Designing a nanobody against a peptidyl-prolyl cis-trans isomerase

The target is a peptidyl-prolyl cis-trans isomerase, an enzyme that speeds rotation about the peptide bond preceding proline. The site addressed here combines hydrophobic side chains from strands and a helix with polar and charged groups, many of them on loops.

Target sequence: MADTPETLTLTLDGGDVTIKFRPDLAPKHVERIAELANEGFYDGVPFHRVIPGFMAQGGDGGRGDGTGGSSKPNLKAEFSAEPHVRGVCSMARTNQPDTANSQFFIVFDDARFLDKQYTVWGEVTDGMDLIDALPKGEPPRAPGKIVKARAA

Starting nanobody sequence: EVQLLESGGGLVQPGGSLRLSCAASGFTDSNILLSWVRQAPGKGPEWVSGIVYPNGKTYYADSVKGRFTISRDNSKNTLYLQMNSLRAEDTAVYYCAKRDYPSIYEYDDYRGQGTLVTVSS

In silico complex, binder last:
Amino acid sequence: MADTPETLTLTLDGGDVTIKFRPDLAPKHVERIAELANEGFYDGVPFHRVIPGFMAQGGDGGRGDGTGGSSKPNLKAEFSAEPHVRGVCSMARTNQPDTANSQFFIVFDDARFLDKQYTVWGEVTDGMDLIDALPKGEPPRAPGKIVKARAA
Amino acid sequence: EVQLLESGGGLVQPGGSLRLSCAASGFTDSNILLSWVRQAPGKGPEWVSGIVYPNGKTYYADSVKGRFTISRDNSKNTLYLQMNSLRAEDTAVYYCAKRDYPSIYEYDDYRGQGTLVTVSS
Repeated sequence: MADTPETLTLTLDGGDVTIKFRPDLAPKHVERIAELANEGFYDGVPFHRVIPGFMAQGGDGGRGDGTGGSSKPNLKAEFSAEPHVRGVCSMARTNQPDTANSQFFIVFDDARFLDKQYTVWGEVTDGMDLIDALPKGEPPRAPGKIVKARAA
Repeated sequence: EVQLLESGGGLVQPGGSLRLSCAASGFTDSNILLSWVRQAPGKGPEWVSGIVYPNGKTYYADSVKGRFTISRDNSKNTLYLQMNSLRAEDTAVYYCAKRDYPSIYEYDDYRGQGTLVTVSS
């Protein structure tokens, strides 16, 4: 039986954001995100880097400064030809490809220059307006936070 | 080695203009965000504007949109922030910053010492 979760629900102050996992593109990243979500790792974690018209980044483990990650090993890249367009969920990393850990970003508008260089693991299917409404900044003065993240 | 050095700050009256410069070198124009961030006395940092590479697309915080213009000259050594219609609330130390984009590194691994802009009558 494939126990790979199908969706990630991010509960924000204004409601739920539903993300469809793409294990066809990035099976190890989907596994990591689902594991961290269901362990409560993302609960209370802010979107610490939100650039208007570009993307919202979060998942650093609650520090809110972009330096955080999980204690789990870094992931090897799972690059694909999936385009970075609005609603795409992709994995943050350093300038080295095999350094993704827990941080991710959600694309606001076409960012095709990221294609084949960042691992796409999901897509928003409901609640993108809640992502649009996140406070902006690096960091925002009053960051939006993940109240709860659960994979199912 | 990344080097960032801001200049061009000073005292200006409300409604005035300033052009900030940042000598910025030591990196490639791949997967980076060059930005201006400001910090008013007693407040946290506030992102102002940025250029994303390689596409060169520009972005602005709502508080400055229509008044500020970010640009970079063709030599790629200088980032600019043209600030028009300045207001007292624009008073801050302005920093240019380079970020790998997106990444898990610190926000300000690469920023300069800043340049002070004071807007008062």

Numbering runs sequentially along each chain and follows no antibody scheme. All structures and binding effects described here are computed predictions, with no experimental measurement behind them.

In the starting model, the binder's third complementarity-determining region (CDR3) places Tyr101 against target Phe54, Phe113 and Leu114, and Pro102 against target Ala92, Phe105 and Tyr118. Binder Tyr59, in CDR2, lies along the target stretch from Ile51 to Phe54, while binder Trp47 and Arg99 engage target Glu138. Every change below is in the binder, and each mutant is compared with the current lead, initially this starting design.

Is predicted binding to the target enhanced by p.Tyr59Asn? No, it is diminished. The tyrosine covers target Ile51, Pro52, Gly53 and Phe54, and a short polar amide probably cannot replace that broad surface. The mutant has no reliable modelled position on the target, so its new contacts are unknown.

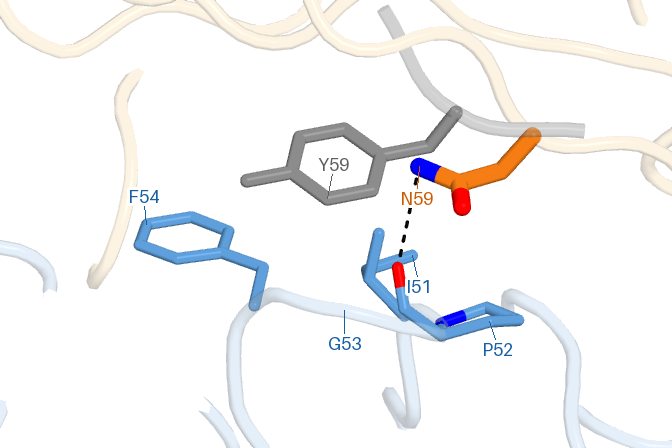
The p.Tyr59Asn change beside target Ile51, Pro52, Gly53 and Phe54, with the old side chain gray, the new one orange and target residues blue. In every panel, a dashed line is a polar contact in that particular model; only those that persist from model to model count as bonds in the text.

Would p.Tyr59Glu make the binder better? Probably not; it looks worse, and again the model cannot place it with confidence. Glutamate would bring a negative charge to the largely nonpolar target stretch from Ile51 to Phe54, which likely offers little in return for stripping away its water.

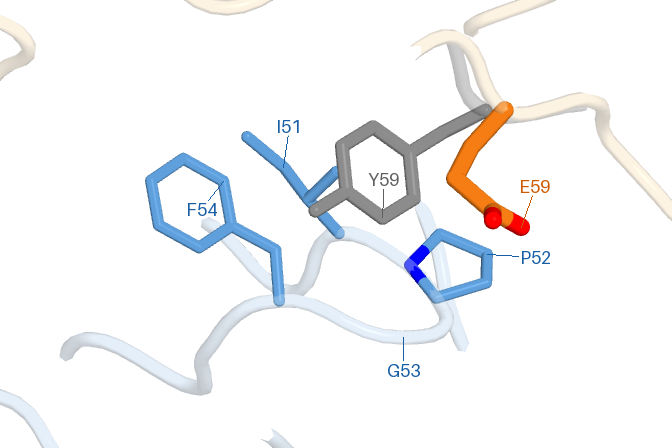
The p.Tyr59Glu mutant laid onto the earlier design's pose, beside target Ile51, Pro52, Gly53 and Phe54.

How does p.Pro102Tyr look for binding? Unremarkable, with predicted binding about the same. The tyrosine gives up proline's contacts with target Ala92 and Phe105, rests against target Arg93 and Tyr118, and hydrogen bonds to the latter through its backbone. Elsewhere, binder Lys57 gains a hydrogen bond to the backbone of target Asp110, but some packing is lost. Gains and losses may cancel, and proline stays.

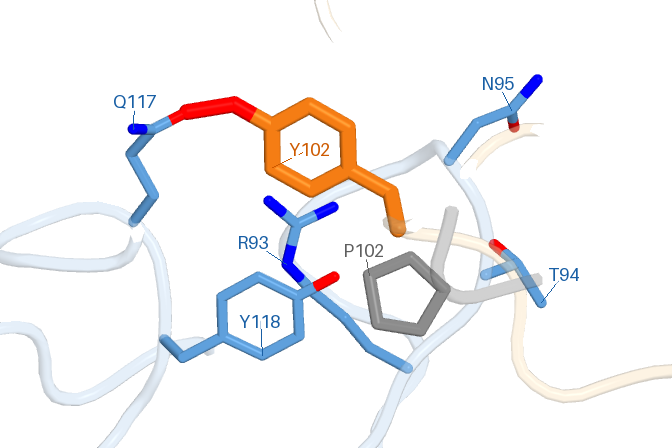
The p.Pro102Tyr change near target Arg93, Gln117 and Tyr118, with the old binder laid onto the new pose.

Does p.Tyr59Arg/p.Tyr107Phe enhance predicted binding? No, it diminishes it. In the current lead, binder Tyr59 covers target Ile51 to Phe54, and binder Tyr107 touches target Asp65 and Pro139. No dependable structure emerges for the mutant. Trading the ring at 59 for a flexible, charged chain is a plausible cause, but its effect cannot be separated from losing the hydroxyl at 107.

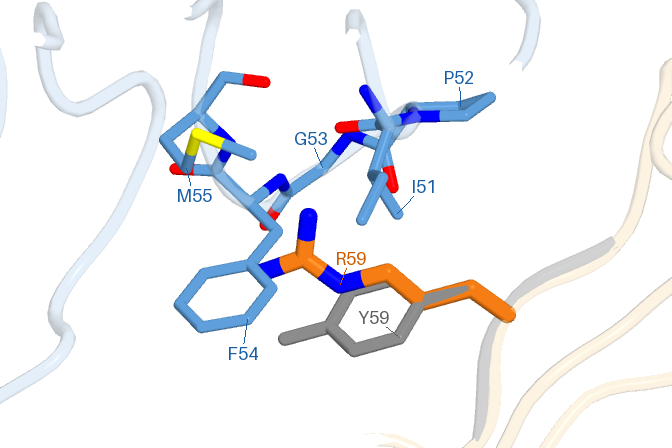
The p.Tyr59Arg change near target Ile51 to Met55, with the mutant laid onto the earlier design's pose.

Would p.Ile104Val make the binder better? Probably, yes. Isoleucine sits against target Ala92, Thr94 and Gln103. Valine, one carbon smaller, exchanges the Thr94 contact for one with target Arg93 and forms a backbone-to-backbone hydrogen bond with it. The shorter branch may let the two main chains approach more closely. This mutant becomes the current lead.

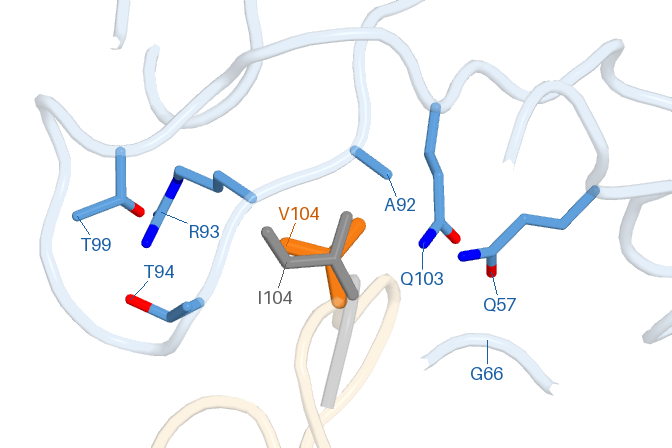
The p.Ile104Val change among target Ala92, Arg93, Thr94 and Gln103.

How does p.Leu33Tyr/p.Pro102Ala look for binding? Promising: predicted binding improves. Binder Leu33, in CDR1, only grazes target Arg49, Ile51 and Glu138, whereas the larger tyrosine settles against Ile51. Binder Ala102 keeps the contacts that proline makes in the current lead, a backbone hydrogen bond with target Arg93 and packing against target Phe105 and Tyr118. It also takes over the backbone hydrogen bond to Tyr118 from binder Tyr101, whose backbone now bonds to target Arg49. Better filling at 33, a less constrained loop, or both could explain the gain. Both changes are carried forward.

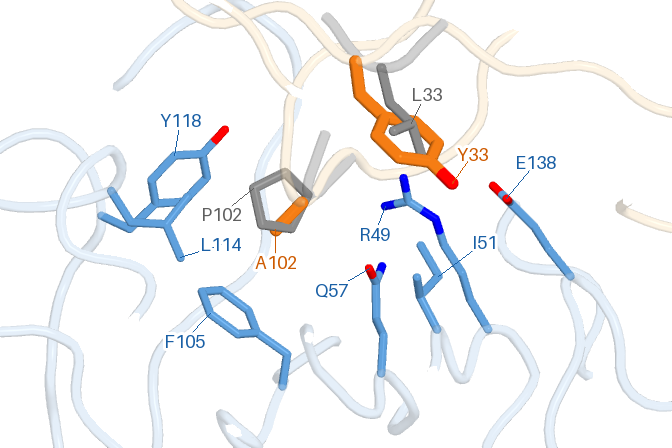
The p.Leu33Tyr/p.Pro102Ala changes with target Arg49, Ile51, Phe105, Tyr118 and Glu138.

Is predicted binding enhanced by p.Tyr101Gln? No, it is greatly diminished. Binder Tyr101 nestles against target Phe113, Leu114 and Tyr118, a hydrophobic cluster well suited to an aromatic ring. The smaller, polar glutamine presumably fills it poorly, although the mutant's placement is too uncertain to show this.

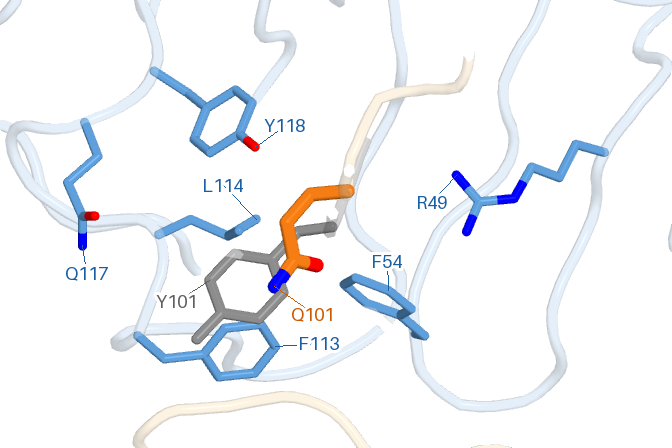
The p.Tyr101Gln change beside target Phe54, Phe113, Leu114 and Tyr118.

Would p.Tyr33Lys/p.Tyr59Glu make the binder better? Probably not; it looks far worse. Both binder tyrosines lean on target Ile51, and Tyr59 also meets target Gly53 and Phe54. Surrounding this nonpolar patch with charges in place of rings is likely costly. The mutant gives no trustworthy pose, and each change's share of the loss is unknown.

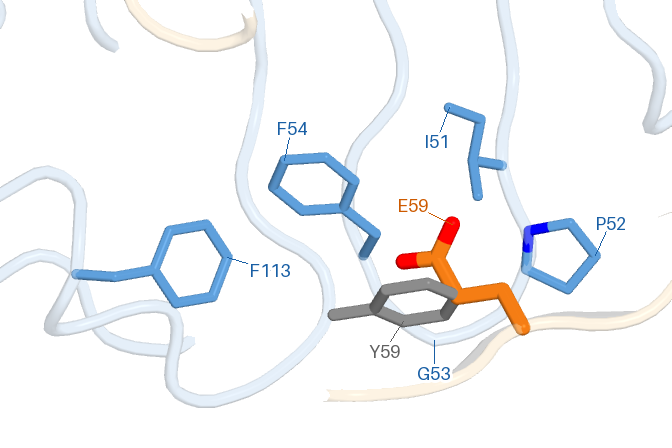
The p.Tyr59Glu change near target Ile51, Phe54 and Phe113, with the mutant laid onto the earlier design's pose.

How does p.Tyr59Lys/p.Val104Asn look for binding? Very poor; predicted binding deteriorates sharply. The pair removes the ring lying on target Ile51, Gly53 and Phe54, and puts a polar amide where valine meets target Ala92, Arg93 and Gln103. Nonpolar packing may suffer in both places, but the complex cannot be modelled reliably enough to tell.

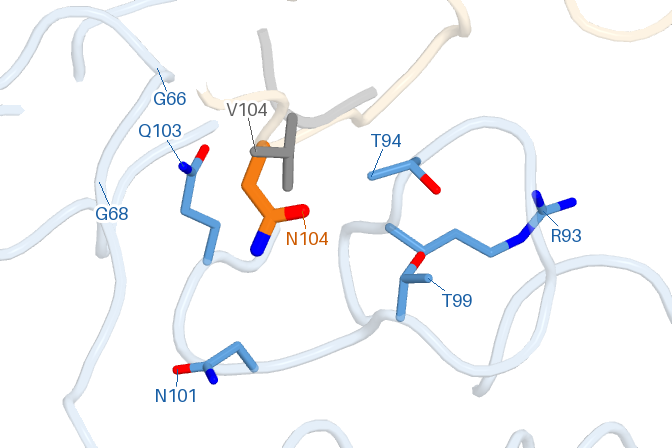
The p.Val104Asn change among target Gly66, Arg93, Thr94 and Gln103.

Is predicted binding enhanced by p.Asp100Gln/p.Tyr105Arg? Yes, it is enhanced. Binder Gln100 stays against target Asn95 but loses aspartate's hydrogen bond to that residue's backbone. Binder Arg105 keeps tyrosine's contacts with target Gly66 and Thr67, gives up those with target Arg49 and Glu138, and adds a hydrogen bond to the backbone of target Asp65. Arginine may suit this loop's carbonyls, or removing the charge at 100 may ease burial. Both changes join the current lead.

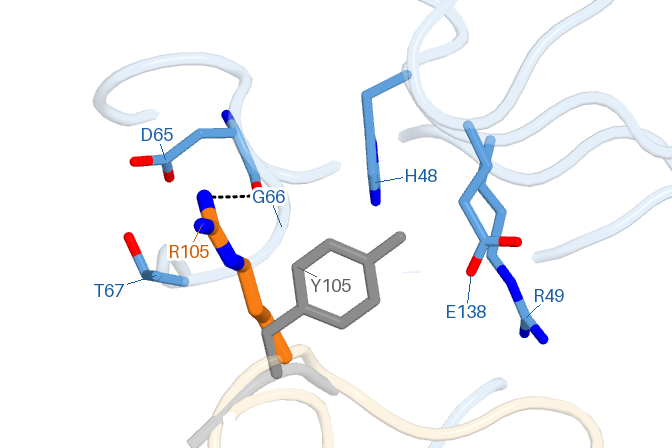
The p.Tyr105Arg change with target Arg49, Asp65, Gly66, Thr67 and Glu138.

Would p.Arg105Leu make the binder better? Probably not; it looks worse. Leucine touches target Thr94 and abandons the target loop from Asp65 to Thr67, including the hydrogen bonds to its backbone. Both tyrosine and arginine reach that loop, suggesting that a long side chain with a polar tip helps hold this part of CDR3 there.

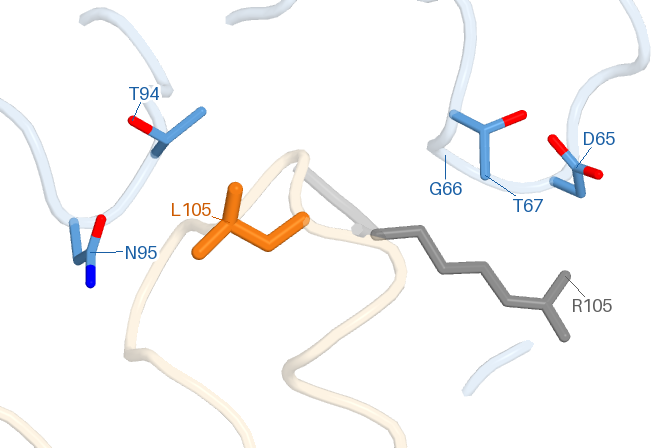
The p.Arg105Leu change with target Asp65, Gly66, Thr67 and Thr94.

How does p.Ser103Gly look for binding? Promising: binding is expected to improve. Serine hydrogen bonds to target Gln57 through its backbone, so glycine can do the same. Binder Gln100 gains a backbone hydrogen bond to target Arg49, while some packing against target Gly66 and Thr94 disappears. Glycine's flexibility may let the loop settle more comfortably, though the contacts alone do not establish this. The change is kept.

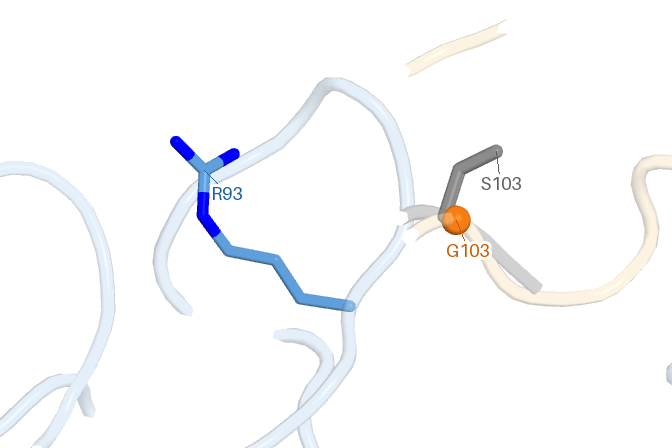
The p.Ser103Gly change near target Arg93.

Does p.Tyr59Asn/p.Tyr101Glu enhance predicted binding? No, it greatly diminishes it, and the binder shifts on the target. Binder Asn59 touches and hydrogen bonds to target Pro52, replacing the ring's broad coverage. Binder Glu101 hydrogen bonds to target Tyr118 but leaves target Phe113 and brings a charge beside target Phe54 and Leu114. Binder Trp47 also slips off target Ile51 and Pro52. The new polar bonds apparently cannot repay the lost hydrophobic packing.

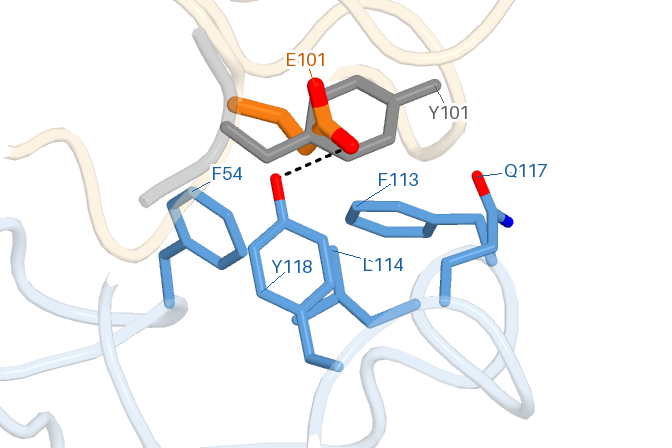
The p.Tyr101Glu change among target Phe54, Phe113, Leu114 and Tyr118.

Would p.Tyr101Leu/p.Ala102Gly make the binder better? Probably not; it looks worse. Binder Leu101 finds hydrophobic partners in target Phe54, Phe113 and Leu114, but no longer packs against target Tyr118, and its backbone hydrogen bond moves there from target Arg49. Binder Gly102 keeps the bond with target Arg93 while losing alanine's contacts with target Phe105 and Tyr118. Either the missing ring or the missing methyl could be responsible.

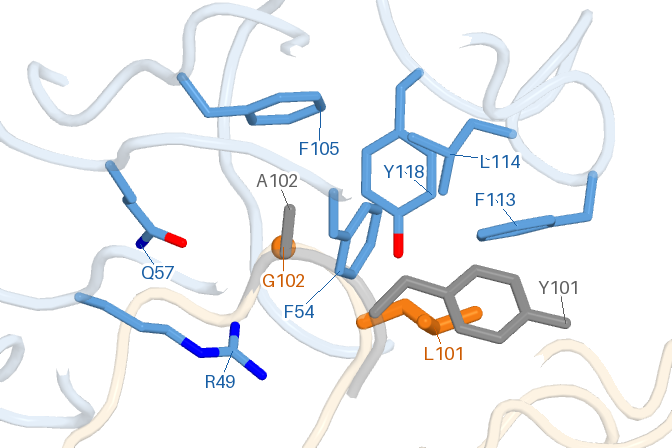
The p.Tyr101Leu/p.Ala102Gly changes with target Arg49, Phe54, Phe105, Phe113, Leu114 and Tyr118.

How does p.Gln100Leu look for binding? Promising: modelled binding improves. Leucine retains the backbone hydrogen bond to target Arg49 and the contact with target Asn95, and adds packing against target Thr94. Glutamine's amide makes no hydrogen bond to the target, so a nonpolar group may use the space better. Elsewhere, binder Asn31 switches its hydrogen bond from target Gln117 to Tyr118, binder Tyr33 packs against target Glu138, and the backbone of binder Gly44 bonds to target Arg141. This mutant becomes the current lead.

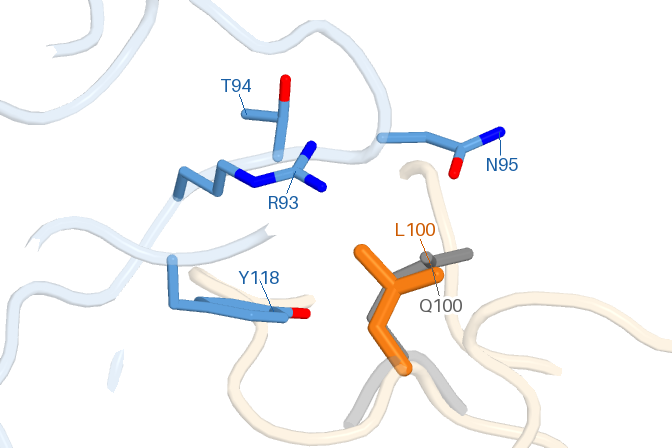
The p.Gln100Leu change beside target Arg93, Thr94, Asn95 and Tyr118.

Is predicted binding enhanced by p.Ala102Val/p.Gly103Ser? No, it is diminished. Valine keeps alanine's contacts and also reaches target Phe54, Met55, Gln57, Ala92 and Leu114, while serine preserves the backbone bond to Gln57. Binder Tyr33, however, loses its hold on target Glu138. Valine may crowd the pocket, but restoring serine also undoes an earlier gain, so the loss cannot be assigned to valine. More contacts need not mean a better design.

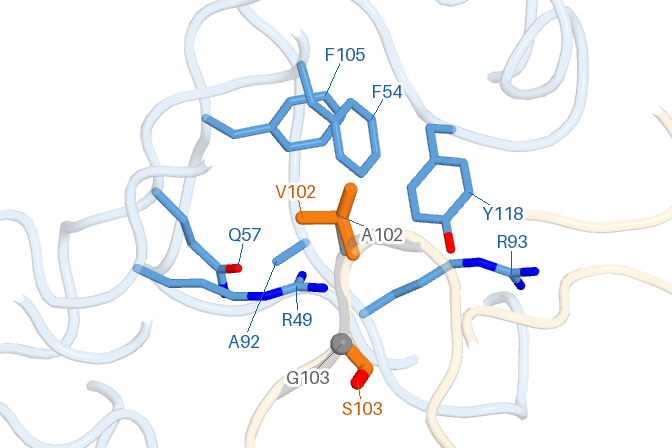
The p.Ala102Val/p.Gly103Ser changes among target Phe54, Gln57, Ala92, Phe105 and Tyr118.

The best design overall carries p.Leu33Tyr/p.Asp100Leu/p.Pro102Ala/p.Ser103Gly/p.Ile104Val/p.Tyr105Arg. It is predicted to bind far better than the starting nanobody, and its interface is modelled with confidence.

Final nanobody sequence: EVQLLESGGGLVQPGGSLRLSCAASGFTDSNIYLSWVRQAPGKGPEWVSGIVYPNGKTYYADSVKGRFTISRDNSKNTLYLQMNSLRAEDTAVYYCAKRLYAGVREYDDYRGQGTLVTVSS

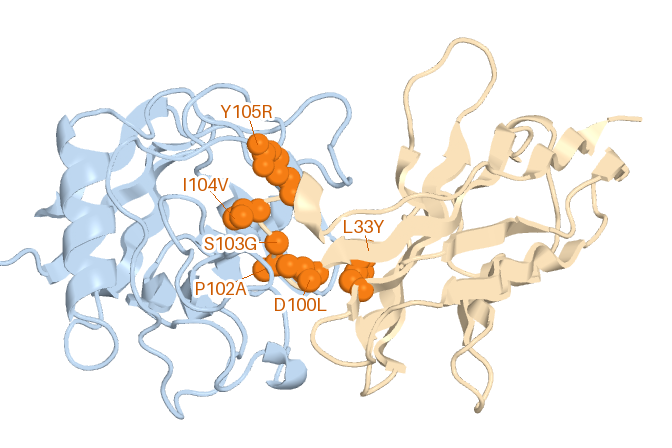
The whole final complex, with the target pale blue, the binder pale orange and side chains that differ from the start shown as orange spheres.

For this target, the predictions favor aromatic anchors at binder positions 59 and 101: one tyrosine over target Ile51, Gly53 and Phe54, and another against target Phe113, Leu114 and Tyr118. Binder Tyr33 and Trp47 add packing around target Ile51 and, with binder Arg99, engage target Glu138.

Within CDR3, they favor compact residues at 102 to 104, here alanine, glycine and valine, whose backbones hydrogen bond to target Gln57, Arg93 and Tyr118, although position 102 also tolerates tyrosine in the starting design. On either side, they favor a nonpolar leucine at 100 against target Thr94 and Asn95, and a long, polar-tipped residue such as arginine at 105 beside target Gly66 and Thr67. They argue against small polar or charged replacements for either anchor, against leucine at 105, and against adding bulk to the middle of the loop merely to gain contacts.